# Changing a nanobody against GrlR

The target is the negative regulator GrlR of Enterobacterales.

Target sequence: MKDGIYKMVFENNGQRNGQCDGVISIRKNHLNGGDNVFFYRGIINSEGVSLRVARINPGDTTVMNGIDNVELVLKLNESSFGANFEGHVWSRPDLTVRGSLTFLSDLL

Starting nanobody, numbered sequentially rather than by an antibody scheme: QLQLVESGGGLVQAGGSLRLSCTASGSTYGMGWFRQGPGKEREFVAYISYIDGSPYYADSVKGRFTISRDNAKNTLYLQMNSLKSEDTAVYYCAATEGLLSTDFVWGKGTRVTVSS

The predicted pose of the binder on its target:
């Protein structure tokens, strides 16, 4: 992945009834960012992505109740100015996720 | 194929400590610990990320349990401190053979009993 600031969108899946738009920075295959509910941190290598997703405010029991701190394992499919991703929660493989990264800006 | 062998379970008094070990016979992608208490479904305990080695814990054990890995010995550890009766369970080592695999390879489990 090209270094930069990206819009990150988690799409709906059958196990989770939510869609989160967030911002993530990628620098040397390290991902850091968040949205209004979660913060993200992760790493990209040749095999895939490990992404930690954790609540900004612990104990918030809104629409994504029961999802407080999870590790996602993701496959990236790169495109012109972004990527699509798909994968699952490591500890709960039945909880699948999909989404996209859209390039917004270079890093400083 | 990949085999996981746990050890270190036993009987311990509340407030005590135990260290579990899990040795893998080959390469793994992700490794972690799960447990199944009496009359309960198997639940996640702790995970070490294959990509960056960072640990992640279930809220029920955070601050009391420490997961670690010795890559030279291909062995996963779970240090369990400040044990409570609700920690009584069969503890299972789990691993994936591919980063994106949805099927775990499971160990046979090791029993931990915490007496009050």
């Amino acid at each position: 992945m090209k270094d930069g600031i990206y819009k990150m969108v988690f799409e709906n899946n059958g196990q989770r009834n939510g869609q989160c738009d967030g911002v993530i920075s990628i620098r040397k295959n390290h991902l850091n960012g968040g949205d209004n509910v979660f913060f993200y941190r992760g790493i990209i290598n040749s095999e895939g992505v490990s992404l930690r997703v954790a609540r900004i405010n612990p104990g918030d029991t809104t629409v994504m109740n029961g999802i407080d701190n999870v590790e996602l394992v993701l496959k990236l499919n790169e495109s012109s100015f972004g990527a699509n991703f798909e994968g699952h929660v490591w500890s709960r493989p039945d909880l699948t996720v999909r989404g996209s990264l859209t390039f917004l800006s270079d890093l400083l | 194929q990949l085999q996981l062998v746990e050890s270190g379970g036993g009987l311990v008094q509340a407030g005590g400590s135990l260290r579990l070990s899990c040795t893998a016979s080959g390469s793994t992608y992700g490794m972690g610990w799960f447990r199944q208490g009496p009359g309960k479904e198997r639940e996640f305990v702790a995970y070490i990320s294959y990509i960056d080695g960072s640990p992640y814990y279930a809220d029920s054990v955070k601050g009391r349990f420490t997961i670690s890995r010795d890559n030279a010995k291909n062995t996963l550890y779970l240090q369990m401190n400040s044990l409570k009766s609700e920690d009584t369970a069969v503890y299972y080592c789990a691993a994936t053979e591919g980063l994106l695999s949805t099927d775990f390879v499971w160990g046979k489990g090791t029993r931990v009993t915490v007496s009050s």

All structures and effects on binding described here are predictions, not measurements.

## Trial 1: S49->N and F104->P

The starting nanobody is the first template. Its S49 hydrogen-bonds to target E71, and its F104 rests against target W90 and P93. Together, S49->N and F104->P are predicted to be severely damaging. No reliable pose emerges, so the loss of the aromatic ring is only one possible cause.

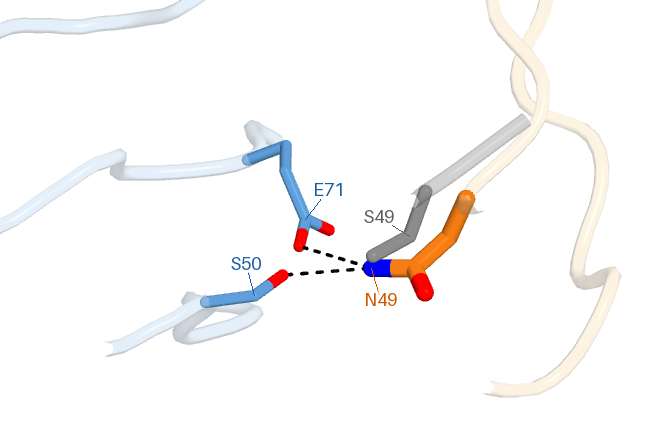
S49->N is shown with the old side chain gray, the new one orange, and target S50 and E71 blue. Only one of the repeated predictions is pictured each time, with dashes for its possible hydrogen bonds; the text goes by what most predictions agree on, which may be fewer bonds.

## Trial 2: P55->T and L99->I

Binder P55 grazes target R52, while L99 lies against target E47 and G48. The variant with P55->T and L99->I is inferior by the score. Both positions keep their contacts and I99 adds target V49, but binder Y56 and S101 each lose a hydrogen bond, suggesting a shifted fit.

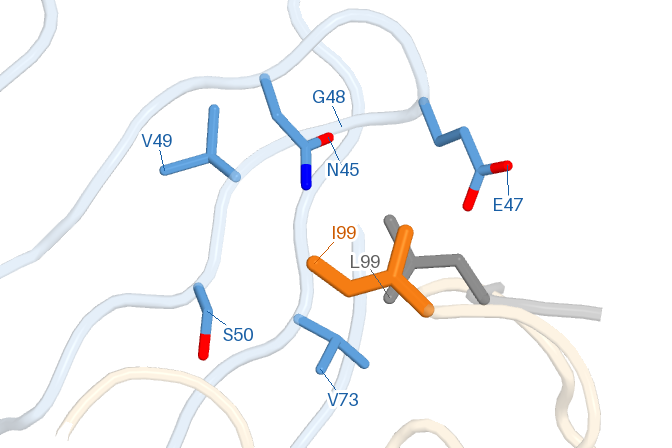
L99->I is shown near target E47, G48 and V49.

## Trial 3: Y47->R and T102->F

Y47->R replaces a ring touching target E71 and W90, and T102->F enlarges a residue touching target H88 and P93. The pair is predicted to destabilize the complex greatly. The binder cannot be placed with confidence, and either change could be responsible.

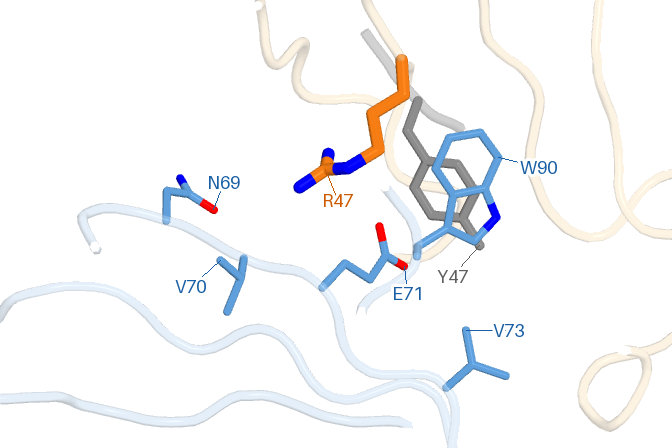
Y47->R is shown near target E71 and W90.

## Trial 4: G30->I and S49->N

G30->I adds a side chain where the binder only brushes target W90, and S49->N alters the hydrogen-bond partner of target E71. The result is far inferior by the score and has no dependable pose. Suspicion falls on N49, shared with trial 1, though neither trial isolates it.

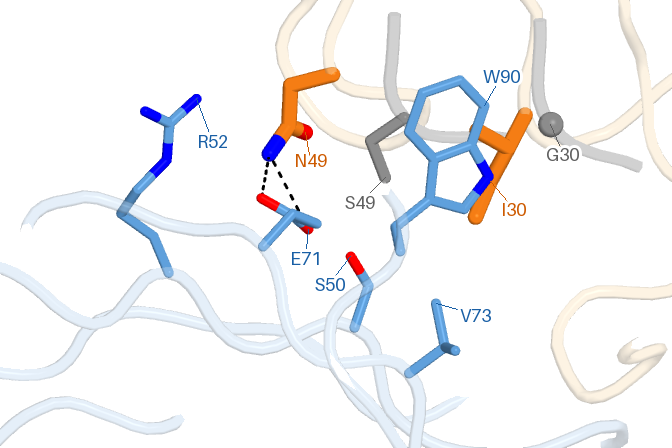
G30->I and S49->N are shown with target E71, V73 and W90.

## Trial 5: Y47->F

Y47->F removes the hydroxyl from the ring lying against target E71 and W90. The change is predicted to be tolerated, with no clear gain, and is not kept. F47 makes both contacts, so the ring appears sufficient in this template.

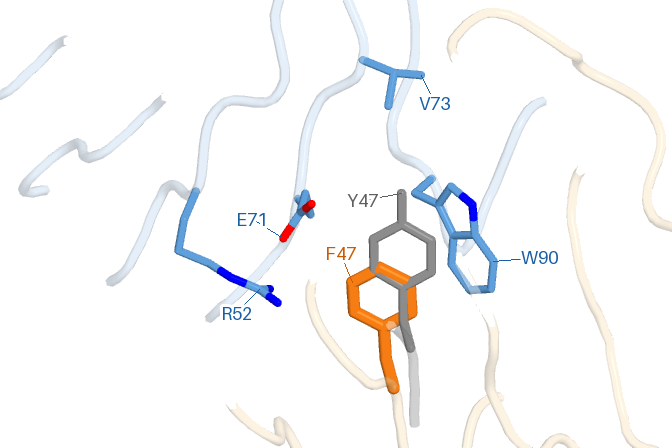
Y47->F is shown beside target R52, E71 and W90.

## Trial 6: G30->T and S101->L

Binder G30 hardly reaches target W90, and the S101 backbone hydrogen-bonds to target H88. G30->T with S101->L is about level by the score, and the template stands. T30 hydrogen-bonds to target E71, and L101 leans on target G87 and H88. These gains may be offset by the loss of the backbone bond and of binder Y29's contact with target E47.

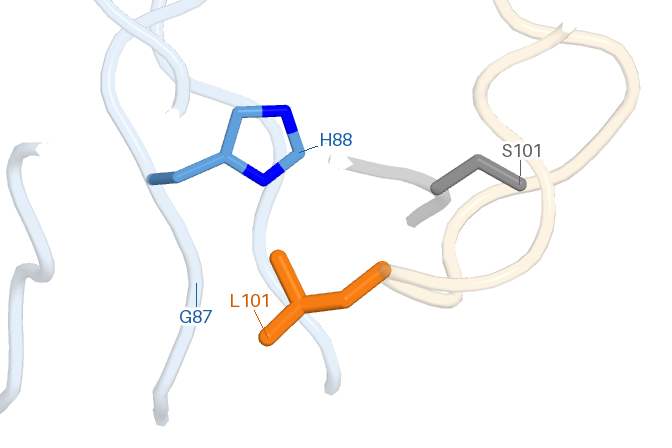
S101->L is shown beside target G87 and H88.

## Trial 7: L100->E

L100->E puts a charge in place of a leucine lying on target V73, L74 and K75. It is predicted to be advantageous, and the variant becomes the template. E100 only grazes target K75, but binder Y47 and Y56 gain hydrogen bonds to target R52, while bonds to target E47 and N69 disappear. The benefit may come from the binder settling differently.

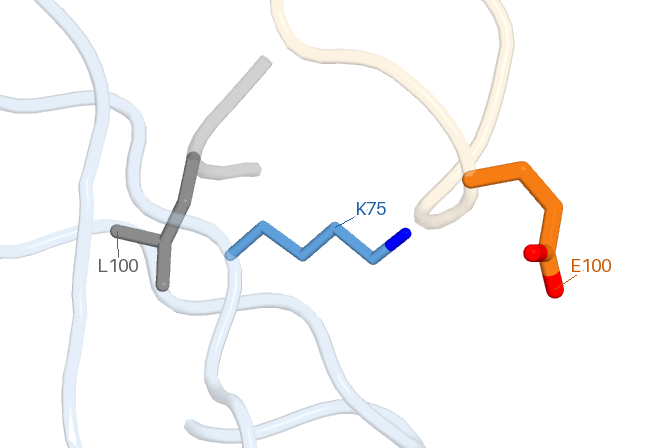
L100->E is shown near target K75, with the old binder laid onto the new pose.

## Trial 8: Y47->F and S49->P

Binder Y47 now hydrogen-bonds to target R52, and S49 still bonds to target E71. Combining Y47->F with S49->P is predicted to be highly damaging. No trustworthy pose remains. Both hydroxyls are gone and proline may distort the backbone, but F47 cannot be cleared, since it was tolerated in a different template.

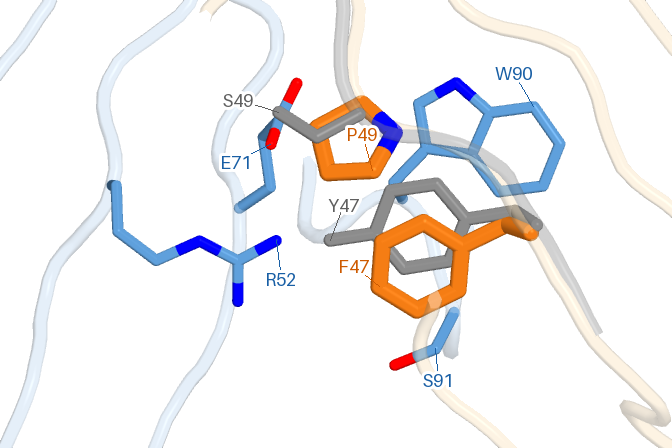
Y47->F and S49->P are laid onto the earlier pose, near target R52, E71 and W90.

## Trial 9: Y50->H and I51->Y

Binder Y50 hydrogen-bonds to target N45 and, through its backbone, to target E71. I51 sits among target I43, S50, L51, R52 and E71. Y50->H with I51->Y is far inferior by the score. Crowding against the target's strands is plausible, but there is no credible pose to check.

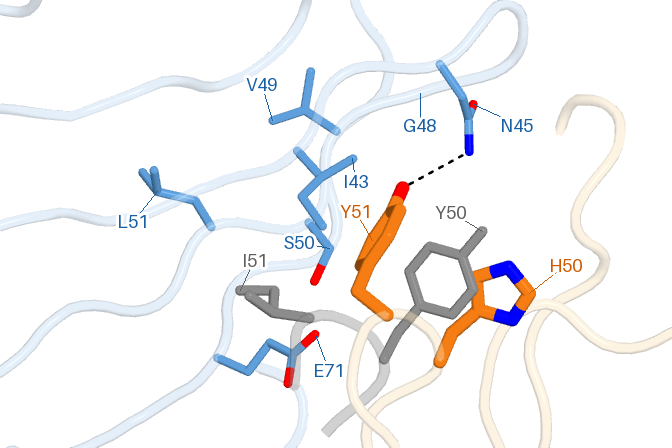
Y50->H and I51->Y are shown near target I43, N45, S50 and E71.

## Trial 10: G30->R and F104->Y

G30->R replaces the glycine that skims target W90, and F104->Y adds a hydroxyl to the ring on target W90 and P93. The pair is predicted to stabilize the complex, and both changes join the template.

R30 hydrogen-bonds to target S50 and the V49 backbone while lying along target V73 and W90. Y104 keeps the ring contacts and bonds to target H88 and the W90 backbone. Each combines packing with polar bonds, which probably helps, but their contributions cannot be separated.

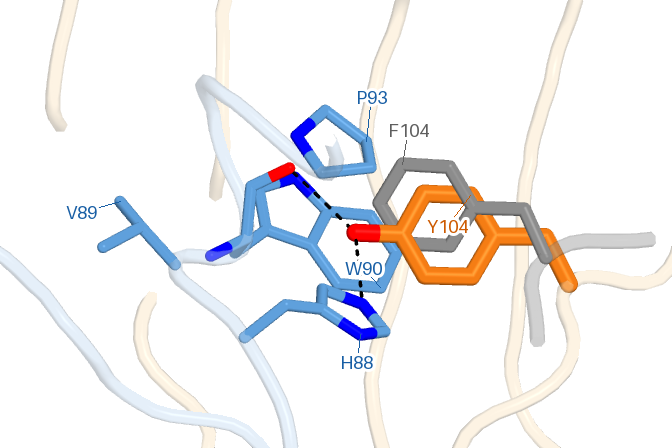
F104->Y is shown with target H88, W90 and P93.

## Trial 11: Y104->N

Y104->N shortens the residue that engages target H88, W90 and P93. This single change is predicted to be very damaging. N104 touches only target W90 and makes neither hydrogen bond, suggesting that polarity cannot replace the reach and surface of the ring.

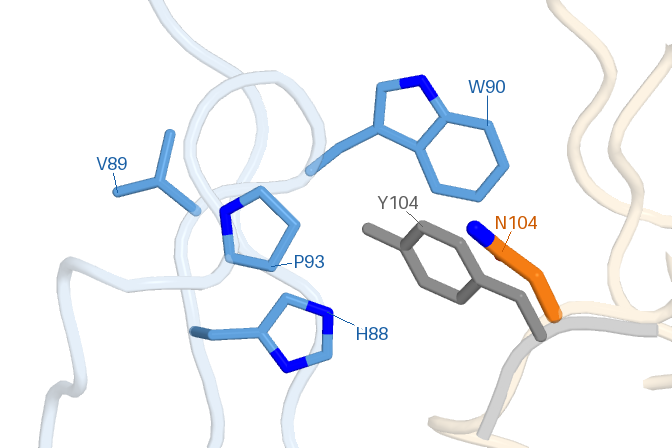
Y104->N is shown with target H88, W90 and P93.

## Trial 12: I51->W

Binder I51 now contacts target G42, S50, L51, R52 and E71. I51->W is predicted to destabilize the complex sharply. Tryptophan gains target I43 but leaves L51, R52 and E71, and binder S49 loses its bond to target E71. The large ring probably pushes its neighbours out of position.

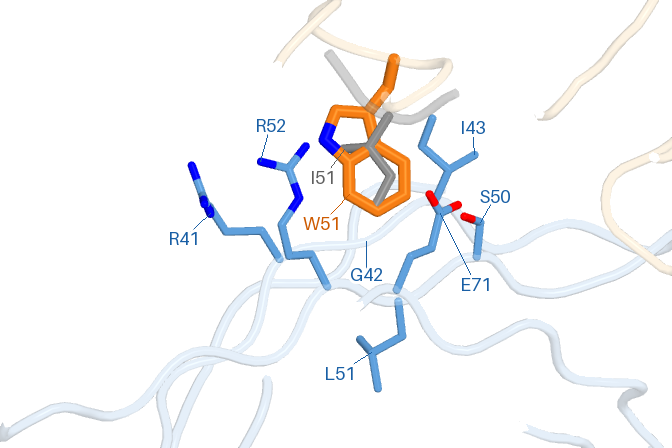
I51->W is shown near target G42, I43, S50 and E71.

## Trial 13: G32->Q

G32->Q adds a side chain to a position in marginal contact with target W90. The variant is far inferior by the score, and its placement is uncertain. The contacts do not explain this, although there may be no room for glutamine.

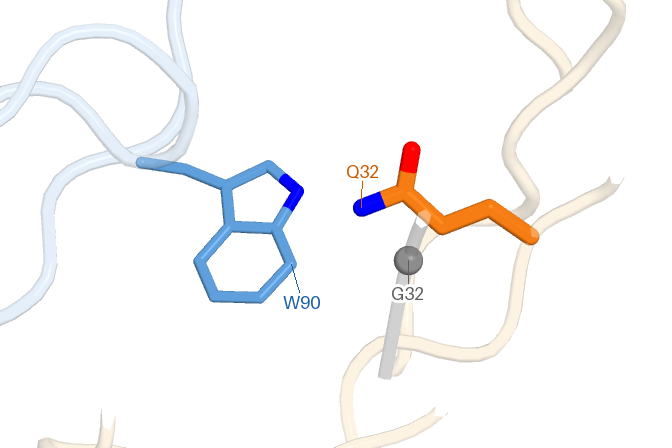
G32->Q is shown near target W90.

## Trial 14: Y47->K and S49->D

Binder Y47 and S49 both hydrogen-bond to target E71, and Y47 also lies against target W90. Y47->K with S49->D is predicted to be severely damaging. Salt bridges do form, from K47 and R30 to target E71 and from D49 to target R52. They apparently cannot repay the loss of the ring and of hydrogen bonds, including that from the binder's Y50 backbone to target E71.

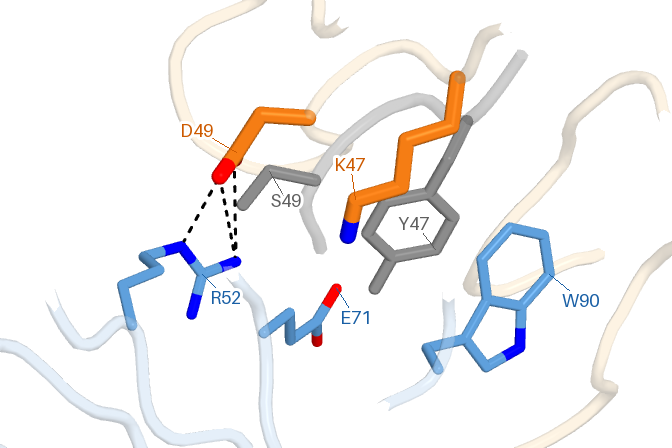
Y47->K and S49->D are shown with target R52, E71 and W90.

## Trial 15: I51->F

I51->F places a ring where isoleucine meets target G42, S50, L51, R52 and E71. The result is far inferior by the score. F51 keeps all these contacts and adds target I43, yet binder R30 and Y50 lose their bonds to target V49 and E71, respectively. As with tryptophan, extra bulk seems to disturb the surrounding fit.

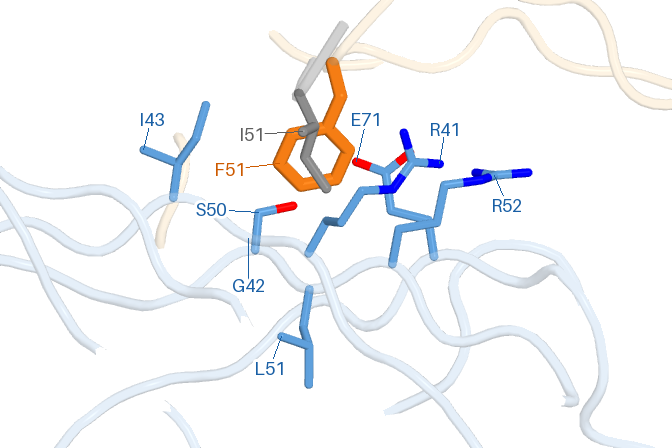
I51->F is shown near target I43, S50, R52 and E71.

## Trial 16: M31->G and E97->R

Binder M31 scarcely touches target W90, and E97 has no lasting target contact. M31->G with E97->R is predicted to be advantageous, and both enter the template. Neither new residue adds a contact, so the cause is unclear. Binder R30 trades packing on target W90 for a backbone hydrogen bond to it, perhaps helped by the flexible glycine next door.

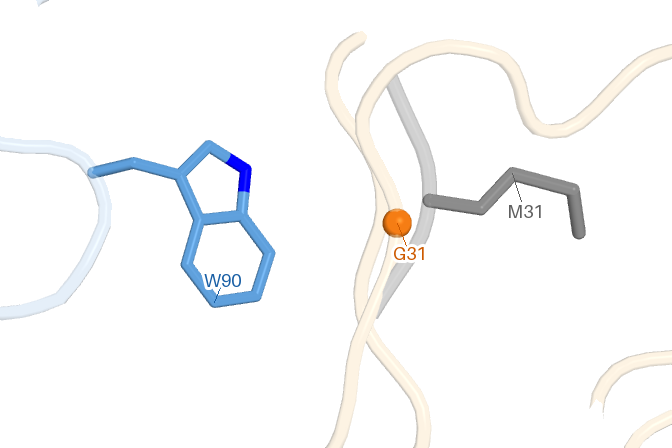
M31->G is shown near target W90.

## Trial 17: E100->L

E100->L restores the original leucine where glutamate now rests on target S46. The reversal is predicted to destabilize the complex greatly. L100 finds no steady partner, and binder R30 loses its bonds to target V49 and W90. As in trial 7, glutamate seems to act through the overall pose, and it may better suit an exposed position.

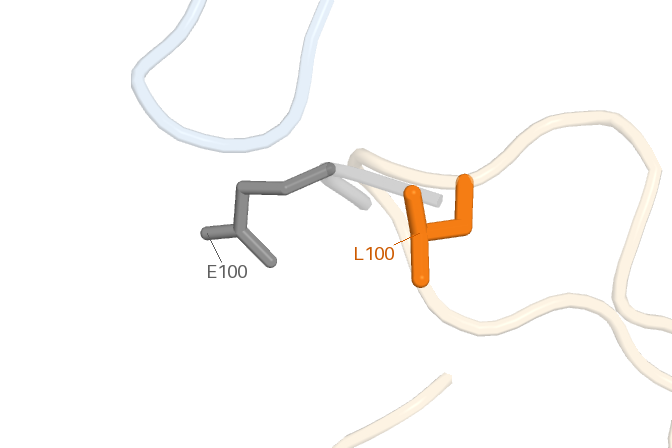
E100->L is shown with the old binder laid onto the new pose and no target residue close enough to draw.

## The resulting design

The best design is the template from trial 16, carrying G30->R, M31->G, E97->R, L100->E and F104->Y. It is far superior to the start by the score, and its interface is predicted with confidence.

Its sequence: QLQLVESGGGLVQAGGSLRLSCTASGSTYRGGWFRQGPGKEREFVAYISYIDGSPYYADSVKGRFTISRDNAKNTLYLQMNSLKSEDTAVYYCAATRGLESTDYVWGKGTRVTVSS

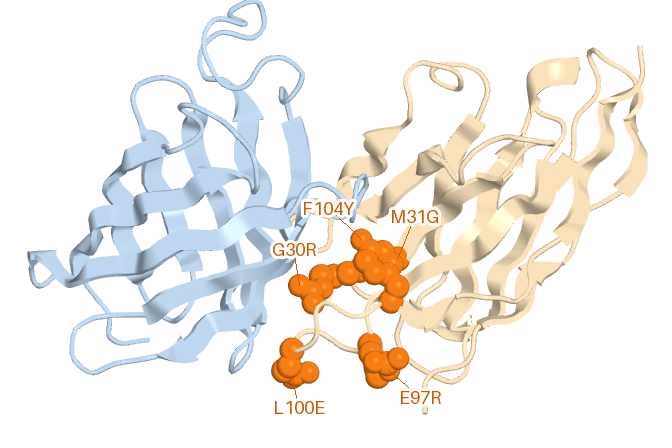
The whole complex is shown with the target pale blue, the binder pale orange and the changed side chains as orange spheres.

## What the predictions favor against GrlR

The predictions favor aromatic binder residues around target W90: F34, F44, Y47 and Y104, whose ring also covers target H88 and P93. Along the target's strands, they favor a small hydrogen-bonding S49 facing target E71, a branched aliphatic I51, and a long R30 reaching target V49 and S50. Glutamate is preferred to leucine at binder position 100. R30, G31 and R97 are supported only as members of paired changes.

The changes to avoid are aromatic bulk at binder position 51, glutamine at 32 and a short polar residue at 104. Replacing S49 or putting a positive charge at 47 also fares badly, though always alongside another change. Preserving the modelled hydrogen bonds around target E71 appears to matter more than adding salt bridges.